# Interface edits in a minibinder against a DUF2551 domain-containing protein

The target is a DUF2551 domain-containing protein from Methanomicrobia.

Target sequence: MSSMQSEIASRLVQFLDLDTDGRRRFVLGVILEAGEITVSSLYKAVKEQFETSRKVVASLLGYICSKLGILSAHKKSYRLPTVYVLKEEYADLVRSVLNATLPAPSDS

Starting binder sequence: DWLEEFFRFALQDPPYAKAVIDNFLNMVIESEDEDDYEELRALIKQAIKQFEGDAEALREFKELLRQLDEVWAEAKRRQQ

This is the structural model for those sequences.
Amino acid sequence: MSSMQSEIASRLVQFLDLDTDGRRRFVLGVILEAGEITVSSLYKAVKEQFETSRKVVASLLGYICSKLGILSAHKKSYRLPTVYVLKEEYADLVRSVLNATLPAPSDS
Amino acid sequence: DWLEEFFRFALQDPPYAKAVIDNFLNMVIESEDEDDYEELRALIKQAIKQFEGDAEALREFKELLRQLDEVWAEAKRRQQ
């Protein structure tokens, strides 16, 4: 495991350690399966299972991008929503962390 | 209150604050809601004050403020 892989793994563990109701784990799962998302698409998925707001989701996504460092942000203009793409080098790591503690998937 | 706590920590890190504010700008564009506009405008002004000693960050937040006011003016014209 590379030094950066170890750093990212540590960040993912700390991020999930603060997960009191499963929403952080769910969000990482949505990102992993979709590969790319916007605030609106993530919000639509999260609100189906959690009491939340668009602002909470937008803040969390900003955190995952800027502090965890697993997403690339792509923005064609300020008038268009940012598209967040899961960095390919961390997809297997995210999957490994989630699968170590998740039941077998039945619907996604 | 969750947003207030989050923004307090983000205002210690200009790239983090910029990412969040940019996401909120897109939400204002989509909602065209005056309360959302006023809330974001206040947040950007707070960021400008917080980072007044960092010329590059200040320039970025002032540009975000200009962008917000521009999209709001457009939204108001469409509502009339």
């Amino acid at each position: 495991m590379s030094s950066m892989q170890s750093e990212i793994a540590s960040r993912l563990v700390q991020f999930l350690d603060l997960d009191t109701d499963g929403r952080r784990r769910f969000v990482l799962g949505v990102i992993l399966e979709a590969g790319e998302i916007t605030v609106s698409s993530l919000y639509k998925a999260v609100k189906e299972q959690f009491e939340t707001s668009r602002k909470v989701v937008a803040s969390l996504l900003g955190y995952i991008c800027s502090k965890l460092g697993i997403l690339s942000a792509h923005k064609k203009s300020y008038r268009l929503p940012t598209v967040y793409v899961l960095k390919e080098e961390y997809a297997d790591l995210v999957r490994s962390v989630l699968n170590a503690t998740l039941p077998a998937p039945s619907d996604s | 209150d969750w947003l207030e706590e989050f923004f307090r920590f983000a205002l210690q890190d200009p790239p983090y604050a910029k990412a969040v504010i940019d996401n909120f700008l897109n939400m204002v564009i989509e909602s065209e809601d005056e309360d959302d506009y006023e809330e974001l405008r206040a947040l950007i002004k707070q960021a400008i004050k917080q980072f007044e000693g960092d010329a590059e960050a200040l320039r970025e937040f002032k540009e975000l403020l200009r962008q917000l006011d521009e999209v709001w003016a457009e939204a108001k014209r469409r509502q009339q």

Nothing here is measured in a lab: the structures are predictions, and each effect is judged from the predicted interface.

## Y16L, F24D and M27D

Computationally, the binder carrying Y16L, F24D and M27D binds far less well than the starting design. All three positions lie on helix 2, where Tyr16 originally rests against target Gly62, Tyr63 and Lys67, Phe24 against target Lys55 and Ala58, and Met27 against target Arg54 and Lys55. The mutant cannot be placed reliably on the target. Despite the positive charges nearby, short aspartates may be poor substitutes for large nonpolar side chains. The starting sequence remains the working design.

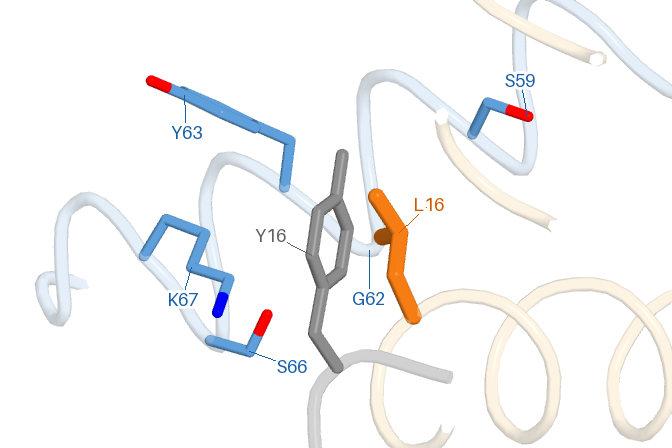
Y16L near target Gly62, Tyr63 and Lys67, with the old side chain in gray, the new one in orange and target residues in blue. Here and below, any dashes link polar atoms that lie close in one sampled model; some don't hold up in repeat predictions, and the text doesn't count them.

## F6L and E74D

The F6L and E74D mutant is predicted to be less able to bind the target. On binder helix 1, Phe6 touches target Ser59, whereas Leu6 meets target Leu60 and Tyr63. On helix 4, Asp74 keeps the glutamate's salt bridge to target Arg79. The altered packing at position 6 is the likelier cause, though it is not tested alone. Neither edit is kept.

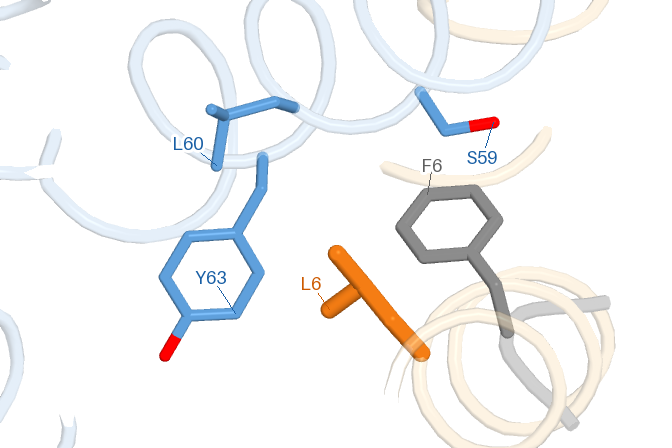
F6L beside target Ser59, Leu60 and Tyr63.

## E30F and E39H

Together, E30F and E39H greatly weaken predicted binding. In the working design, Glu30 on helix 2 hydrogen-bonds to target Ser40 and pairs with target Arg54, while Glu39 on helix 3 pairs with target Lys55. No dependable binding arrangement emerges for the mutant, plausibly because two acids facing a basic patch disappear at once. Both edits are dropped.

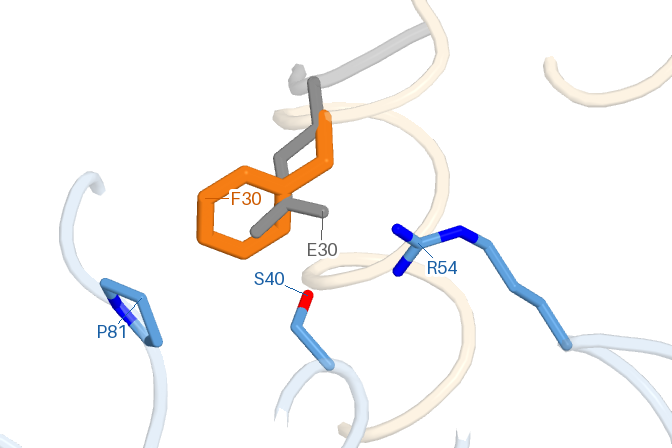
E30F with target Ser40, Arg54 and Pro81.

## L25I and V71L

Relative to the working design, L25I with V71L is predicted to be detrimental to binding. Binder Leu25 (helix 2) and Val71 (helix 4) both lie against target Tyr78. Leu71 keeps that contact and reaches target Arg79, but Ile25 has no stable partner. Binder Met27 gains target Ala58, yet binder Ile29 loses target Arg79 and binder Glu30 loses its salt bridge, suggesting that helix 2 settles differently. The edits are not kept.

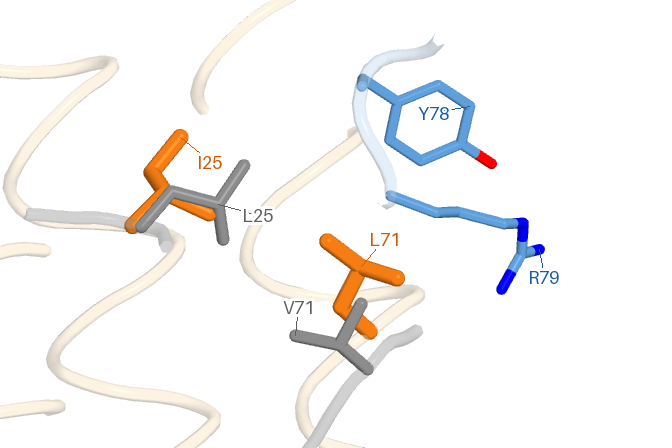
V71L and L25I around target Tyr78 and Arg79.

## E70D and E74V

In the prediction, the binder carrying E70D and E74V binds less well than the working design. On helix 4, Asp70 preserves the hydrogen bond to target Tyr78 and the salt bridge to target Arg79. Val74 only grazes that arginine, where Glu74 forms a salt bridge, and binder Trp2 leaves target Val56. These losses seem to outweigh new helix 2 contacts with target Leu80, Pro81 and Thr82, and the pair is set aside.

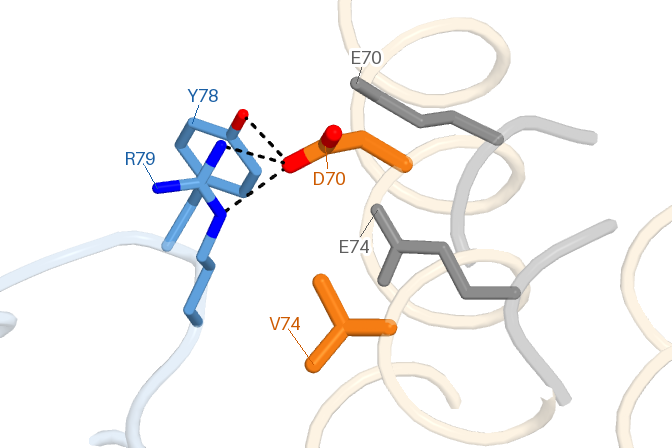
E70D and E74V next to target Tyr78 and Arg79.

## M27D and Q67G

The M27D and Q67G mutant is expected to be much less able to bind. It removes the side chains of binder Met27, which lies along target Arg54 and Lys55, and binder Gln67, which touches target Tyr78. Its position on the target is uncertain. Aspartate at 27 again accompanies a large drop, but glycine could also loosen helix 4, so the cause may be shared. Neither is carried forward.

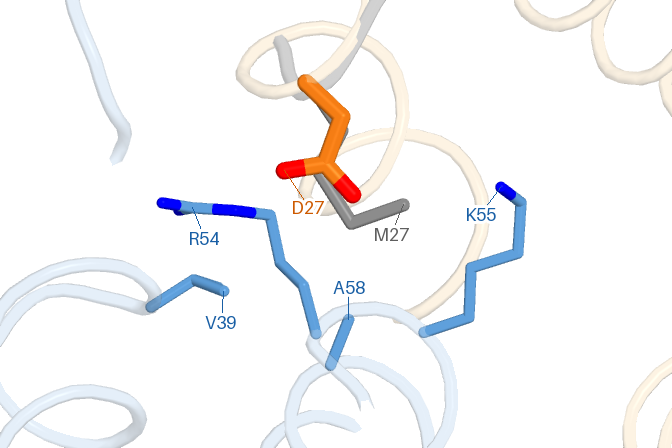
M27D among target Val39, Arg54, Lys55 and Ala58.

## D36Y and E39T

D36Y and E39T sharply weaken modelled binding. Binder Asp36 and Glu39, both on helix 3, each form a salt bridge with target Lys55. The mutant yields no trustworthy complex, probably because neither tyrosine nor threonine can balance the lysine's charge. The working design keeps both acids.

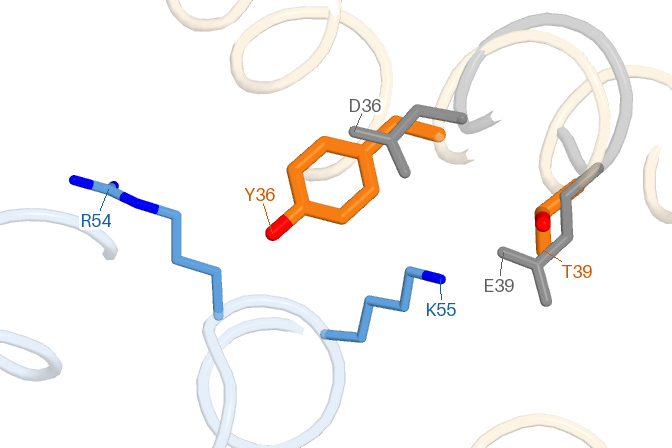
D36Y and E39T with target Arg54 and Lys55.

## D13Y and N26W

D13Y with N26W is computed to be unfavorable for binding. Asp13, in a binder loop, pairs with target Lys67, while Tyr13 makes no lasting contact. On helix 2, Asn26 hydrogen-bonds to target Lys75 and the backbone of target Tyr78 and Leu80. Trp26 instead leans on target Arg79, Leu80 and Pro81. Aromatic bulk apparently does not repay the lost polar interactions, and both edits are discarded.

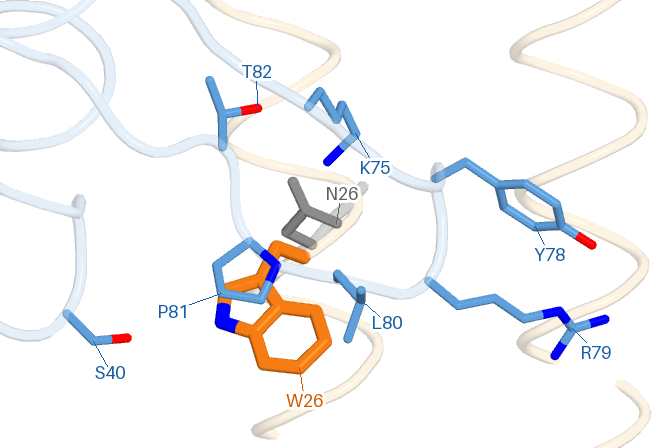
N26W near target Lys75, Tyr78, Arg79, Leu80 and Pro81.

## Y16V and D22N

Computationally, the binder carrying Y16V and D22N binds better than the working design. On helix 2, Val16 retains the tyrosine's contacts with target Tyr63 and Lys67 and exchanges target Gly62 for Ser66. Binder Pro15 gains a backbone hydrogen bond to that serine, perhaps because its smaller neighbor allows a closer approach. Binder position 22 only brushes target Lys75 before and after. The contributions cannot be separated, and both edits enter the working design.

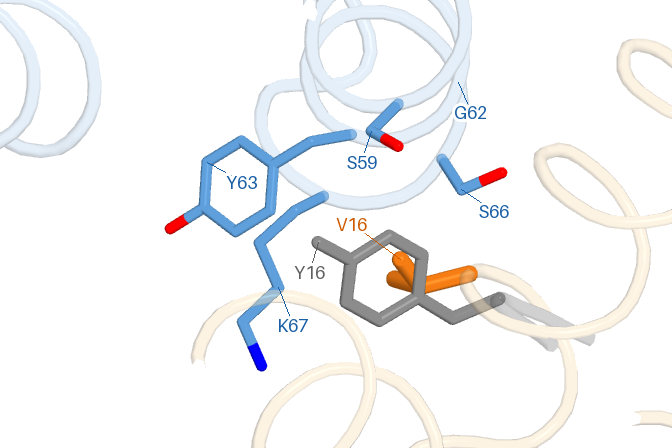
Y16V beside target Gly62, Tyr63, Ser66 and Lys67.

## M27I and E74D

The M27I and E74D mutant is predicted to be better able to bind. Binder Ile27 covers target Arg54 and Lys55 as methionine does, Asp74 holds the salt bridge to target Arg79, and binder Phe6 gains target Leu60. The contacts change too little to explain much. Since E74D also appears in an earlier, poorer mutant, the less flexible isoleucine is a plausible but unproven source of the gain. Both edits are kept.

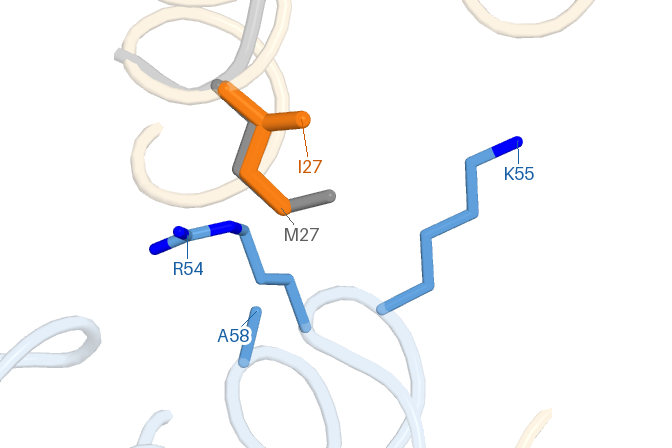
M27I with target Arg54, Lys55 and Ala58.

## W2H, N23F and Q67W

W2H, N23F and Q67W severely weaken predicted binding. Asn23 on binder helix 2 nestles among target Val39, Ala58 and Tyr84, hydrogen-bonding to the tyrosine and the alanine's backbone. Phenylalanine cannot make those bonds and may not fit. However, the edits also replace binder Trp2, against target Val56, and binder Gln67, against target Tyr78. With no reliable complex to inspect, the blame cannot be divided. All three are dropped.

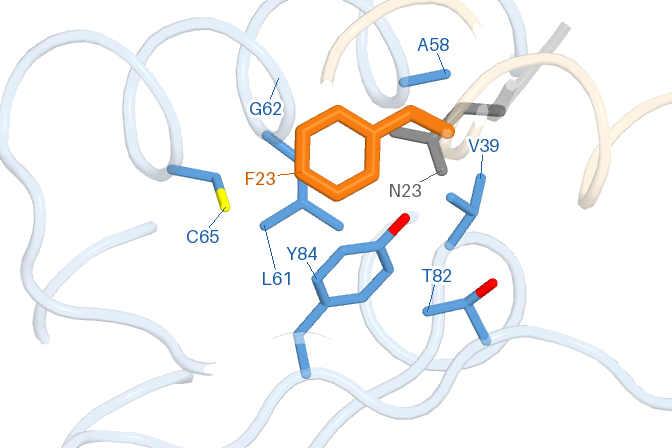
N23F among target Val39, Ala58, Leu61 and Tyr84.

## E39Q and E70K

E39Q with E70K is expected to be detrimental to binding. Binder Gln39 still touches and hydrogen-bonds to target Lys55, but the salt bridge is gone. Binder Lys70 lacks the glutamate's hydrogen bond to target Tyr78 and only skims that residue and target Arg79, whose like charge may repel it. Binder Asn26 also loses its bond to the backbone of target Tyr78. The working design is unchanged.

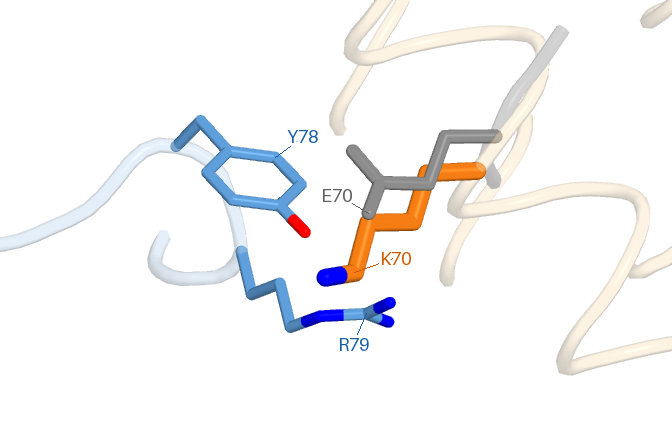
E70K near target Tyr78 and Arg79.

## V16Y, N26D and A55P

As modelled, the binder carrying V16Y, N26D and A55P binds more favorably than the working design. Binder Asp26 turns the hydrogen bond with target Lys75 into a salt bridge. It gives up the backbone of target Tyr78 and Leu80, rests on target Pro81, and bonds to both the backbone and side chain of target Thr82. The restored binder Tyr16 resumes its original contacts, and Pro55 on helix 4 has no consistent target partner.

Elsewhere, binder Trp2, Asn22 and Ile29 gain contacts while Leu3 and Phe6 lose theirs. The new polar network at position 26 is an appealing explanation, although no mutant isolates it. All three edits are carried forward.

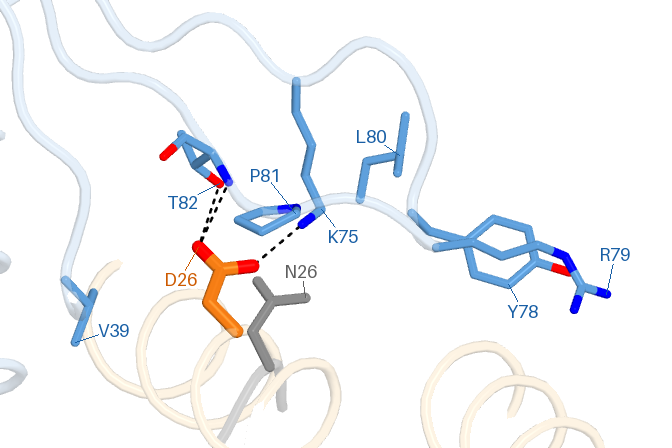
N26D with target Lys75, Pro81 and Thr82.

## I29Q and E70V

The I29Q and E70V mutant is predicted to bind less well. On helix 2, Ile29 touches target Arg79 and Leu80, whereas Gln29 keeps only the arginine and adds a hydrogen bond to its backbone. Binder Val70 still meets target Tyr78 but can neither hydrogen-bond to it nor pair with target Arg79, which may be the larger cost. Binder Asn22 also loses its bond to target Thr82. Neither edit is retained.

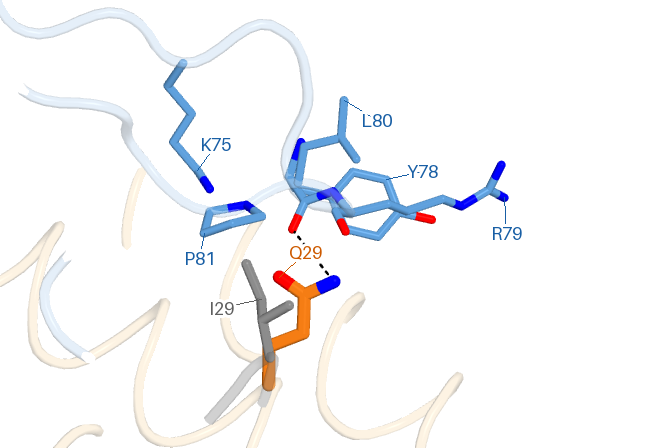
I29Q beside target Tyr78, Arg79 and Leu80.

## I27M and E70Q

I27M and E70Q weaken computed binding. Binder Met27 contacts target Val39 and Arg54 rather than Arg54 and Lys55, and that lysine also loses its salt bridge with binder Asp36 and its packing with binder Glu39. Binder Gln70 stays against target Tyr78 without the glutamate's hydrogen bond or salt bridge. Either site could account for the decline, and the working design keeps Ile27 and Glu70.

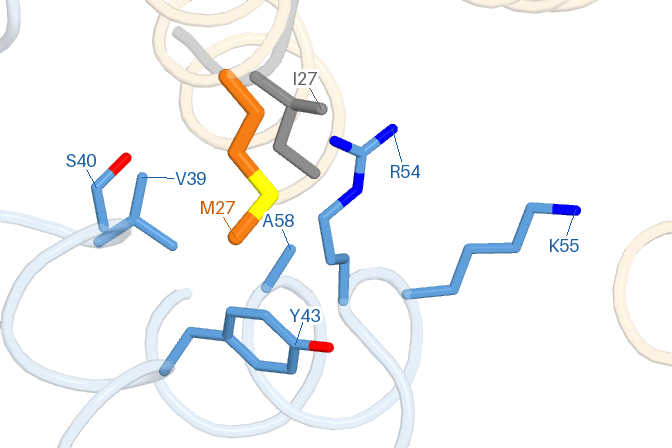
I27M among target Val39, Arg54 and Lys55.

## F24L and I29V

Relative to the working design, F24L with I29V is predicted to be beneficial for binding. Both edits shrink nonpolar side chains on helix 2. Leu24 keeps target Lys55 but releases Ala58, and Val29 keeps target Arg79 but releases Leu80. Binder Trp2 now reaches target Ser59 and binder Ile27 reaches target Val39, although binder Asn22 loses its bond to target Thr82. Less bulk may let the binder seat better overall. Both edits are adopted.

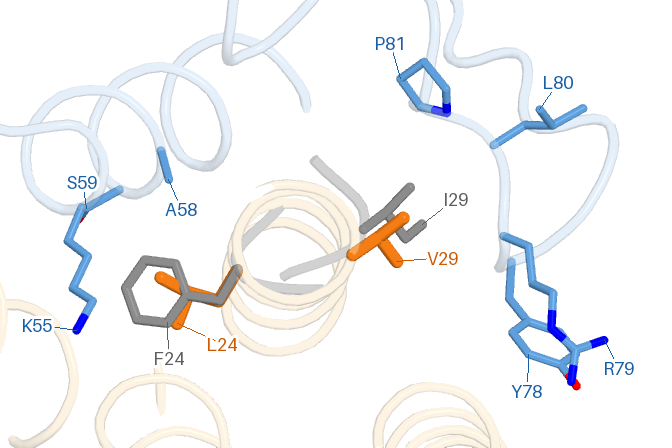
I29V and F24L with target Lys55, Ala58, Arg79 and Leu80.

## D26E and L43N

Computationally, the binder carrying D26E and L43N binds far worse than the working design. Binder Glu26 reproduces the aspartate's contacts with target Lys75, Pro81 and Thr82, and position 43 on helix 3 has no regular target contact in either form, so local contacts do not explain the drop. Binder Trp2, Ala19 and Ile27 lose target Ser59, Gly62 and Val39, respectively. The longer acid might displace the binder, or Asn43 might disturb its fold. Both edits are rejected.

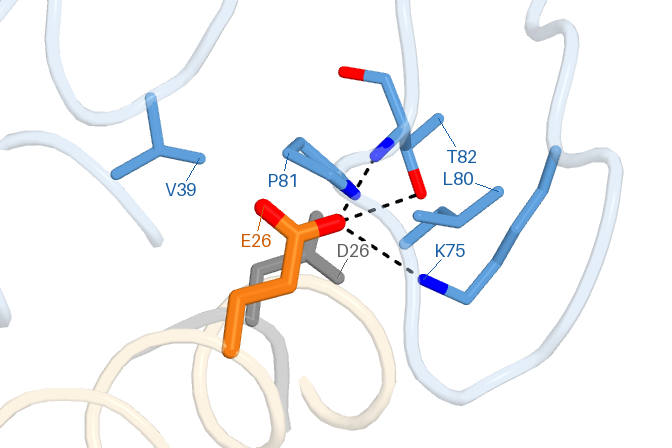
D26E near target Lys75, Pro81 and Thr82.

## W2F, D26Q and Q67E

The W2F, D26Q and Q67E mutant is expected to be far less able to bind. Binder Gln26 bonds to the backbone of target Tyr78 and Leu80, as asparagine does, forfeiting the salt bridge to target Lys75 and the bonds to target Thr82. Binder Phe2 keeps target Lys55 and Ser59 but misses Val56, Glu67 stays on target Tyr78, and Ile27 loses target Val39. The lost network at position 26 probably contributes, though the other edits may too. None is kept.

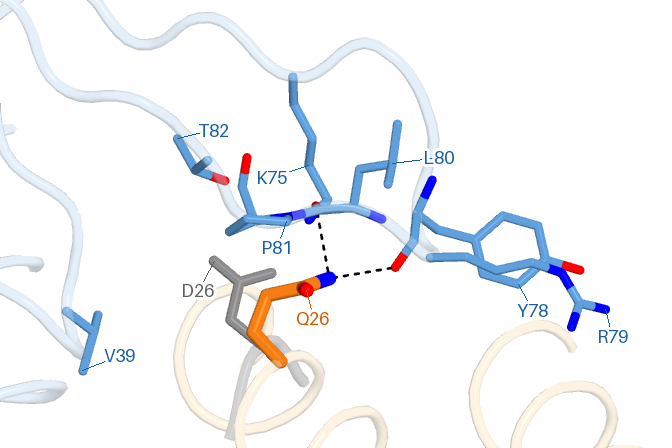
D26Q with target Lys75, Tyr78, Leu80 and Thr82.

## D22N, F24L, N26D, M27I, I29V, A55P and E74D

The best design carries these seven edits, with position 16 back at its original tyrosine. It is predicted to bind far better than the starting design, and its interface is modelled with confidence.

Final binder sequence: DWLEEFFRFALQDPPYAKAVINNLLDIVVESEDEDDYEELRALIKQAIKQFEGDPEALREFKELLRQLDEVWADAKRRQQ

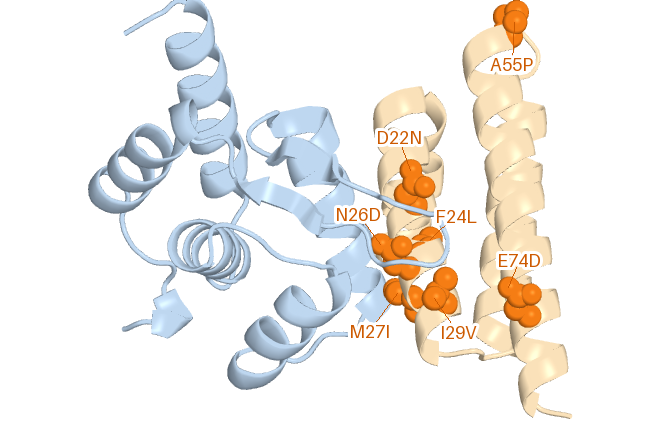
The whole final complex, with the target in pale blue, the binder in pale orange and the side chains that differ from the start as orange spheres.

## What the target wants from a binder

Because every mutant combines edits, preferences at single positions are inferences. The predictions favor an interface centered on binder helix 2, with a small polar Asn23 bonding to target Ala58 and Tyr84, Asp26 engaging target Lys75 and Thr82, and Glu30 reaching target Ser40. Around these, they favor moderately sized nonpolar side chains: Leu24 and Ile27 along target Lys55, and Val29 against target Arg79. Binder Trp2, Tyr16, Ala19 and Val20 cover the target helix running from Lys55 to Lys67, and valine also appears acceptable at 16.

The predictions also favor acids opposite the target's basic residues: binder Asp13 for Lys67, Asp36 and Glu39 for Lys55, and Glu70 and Asp74 for Arg79. Binder Gln67, Glu70 and Val71 additionally cradle target Tyr78.

The changes to avoid, by these predictions, are neutralizing or reversing those acids, putting aspartate at binder positions 24 or 27, and replacing the hydrogen-bonding residues at 23 or 26 with aromatic rings. Leu25 and Leu43 are also safer left alone, since mutants that replace them fare worse and lose contacts elsewhere on the interface.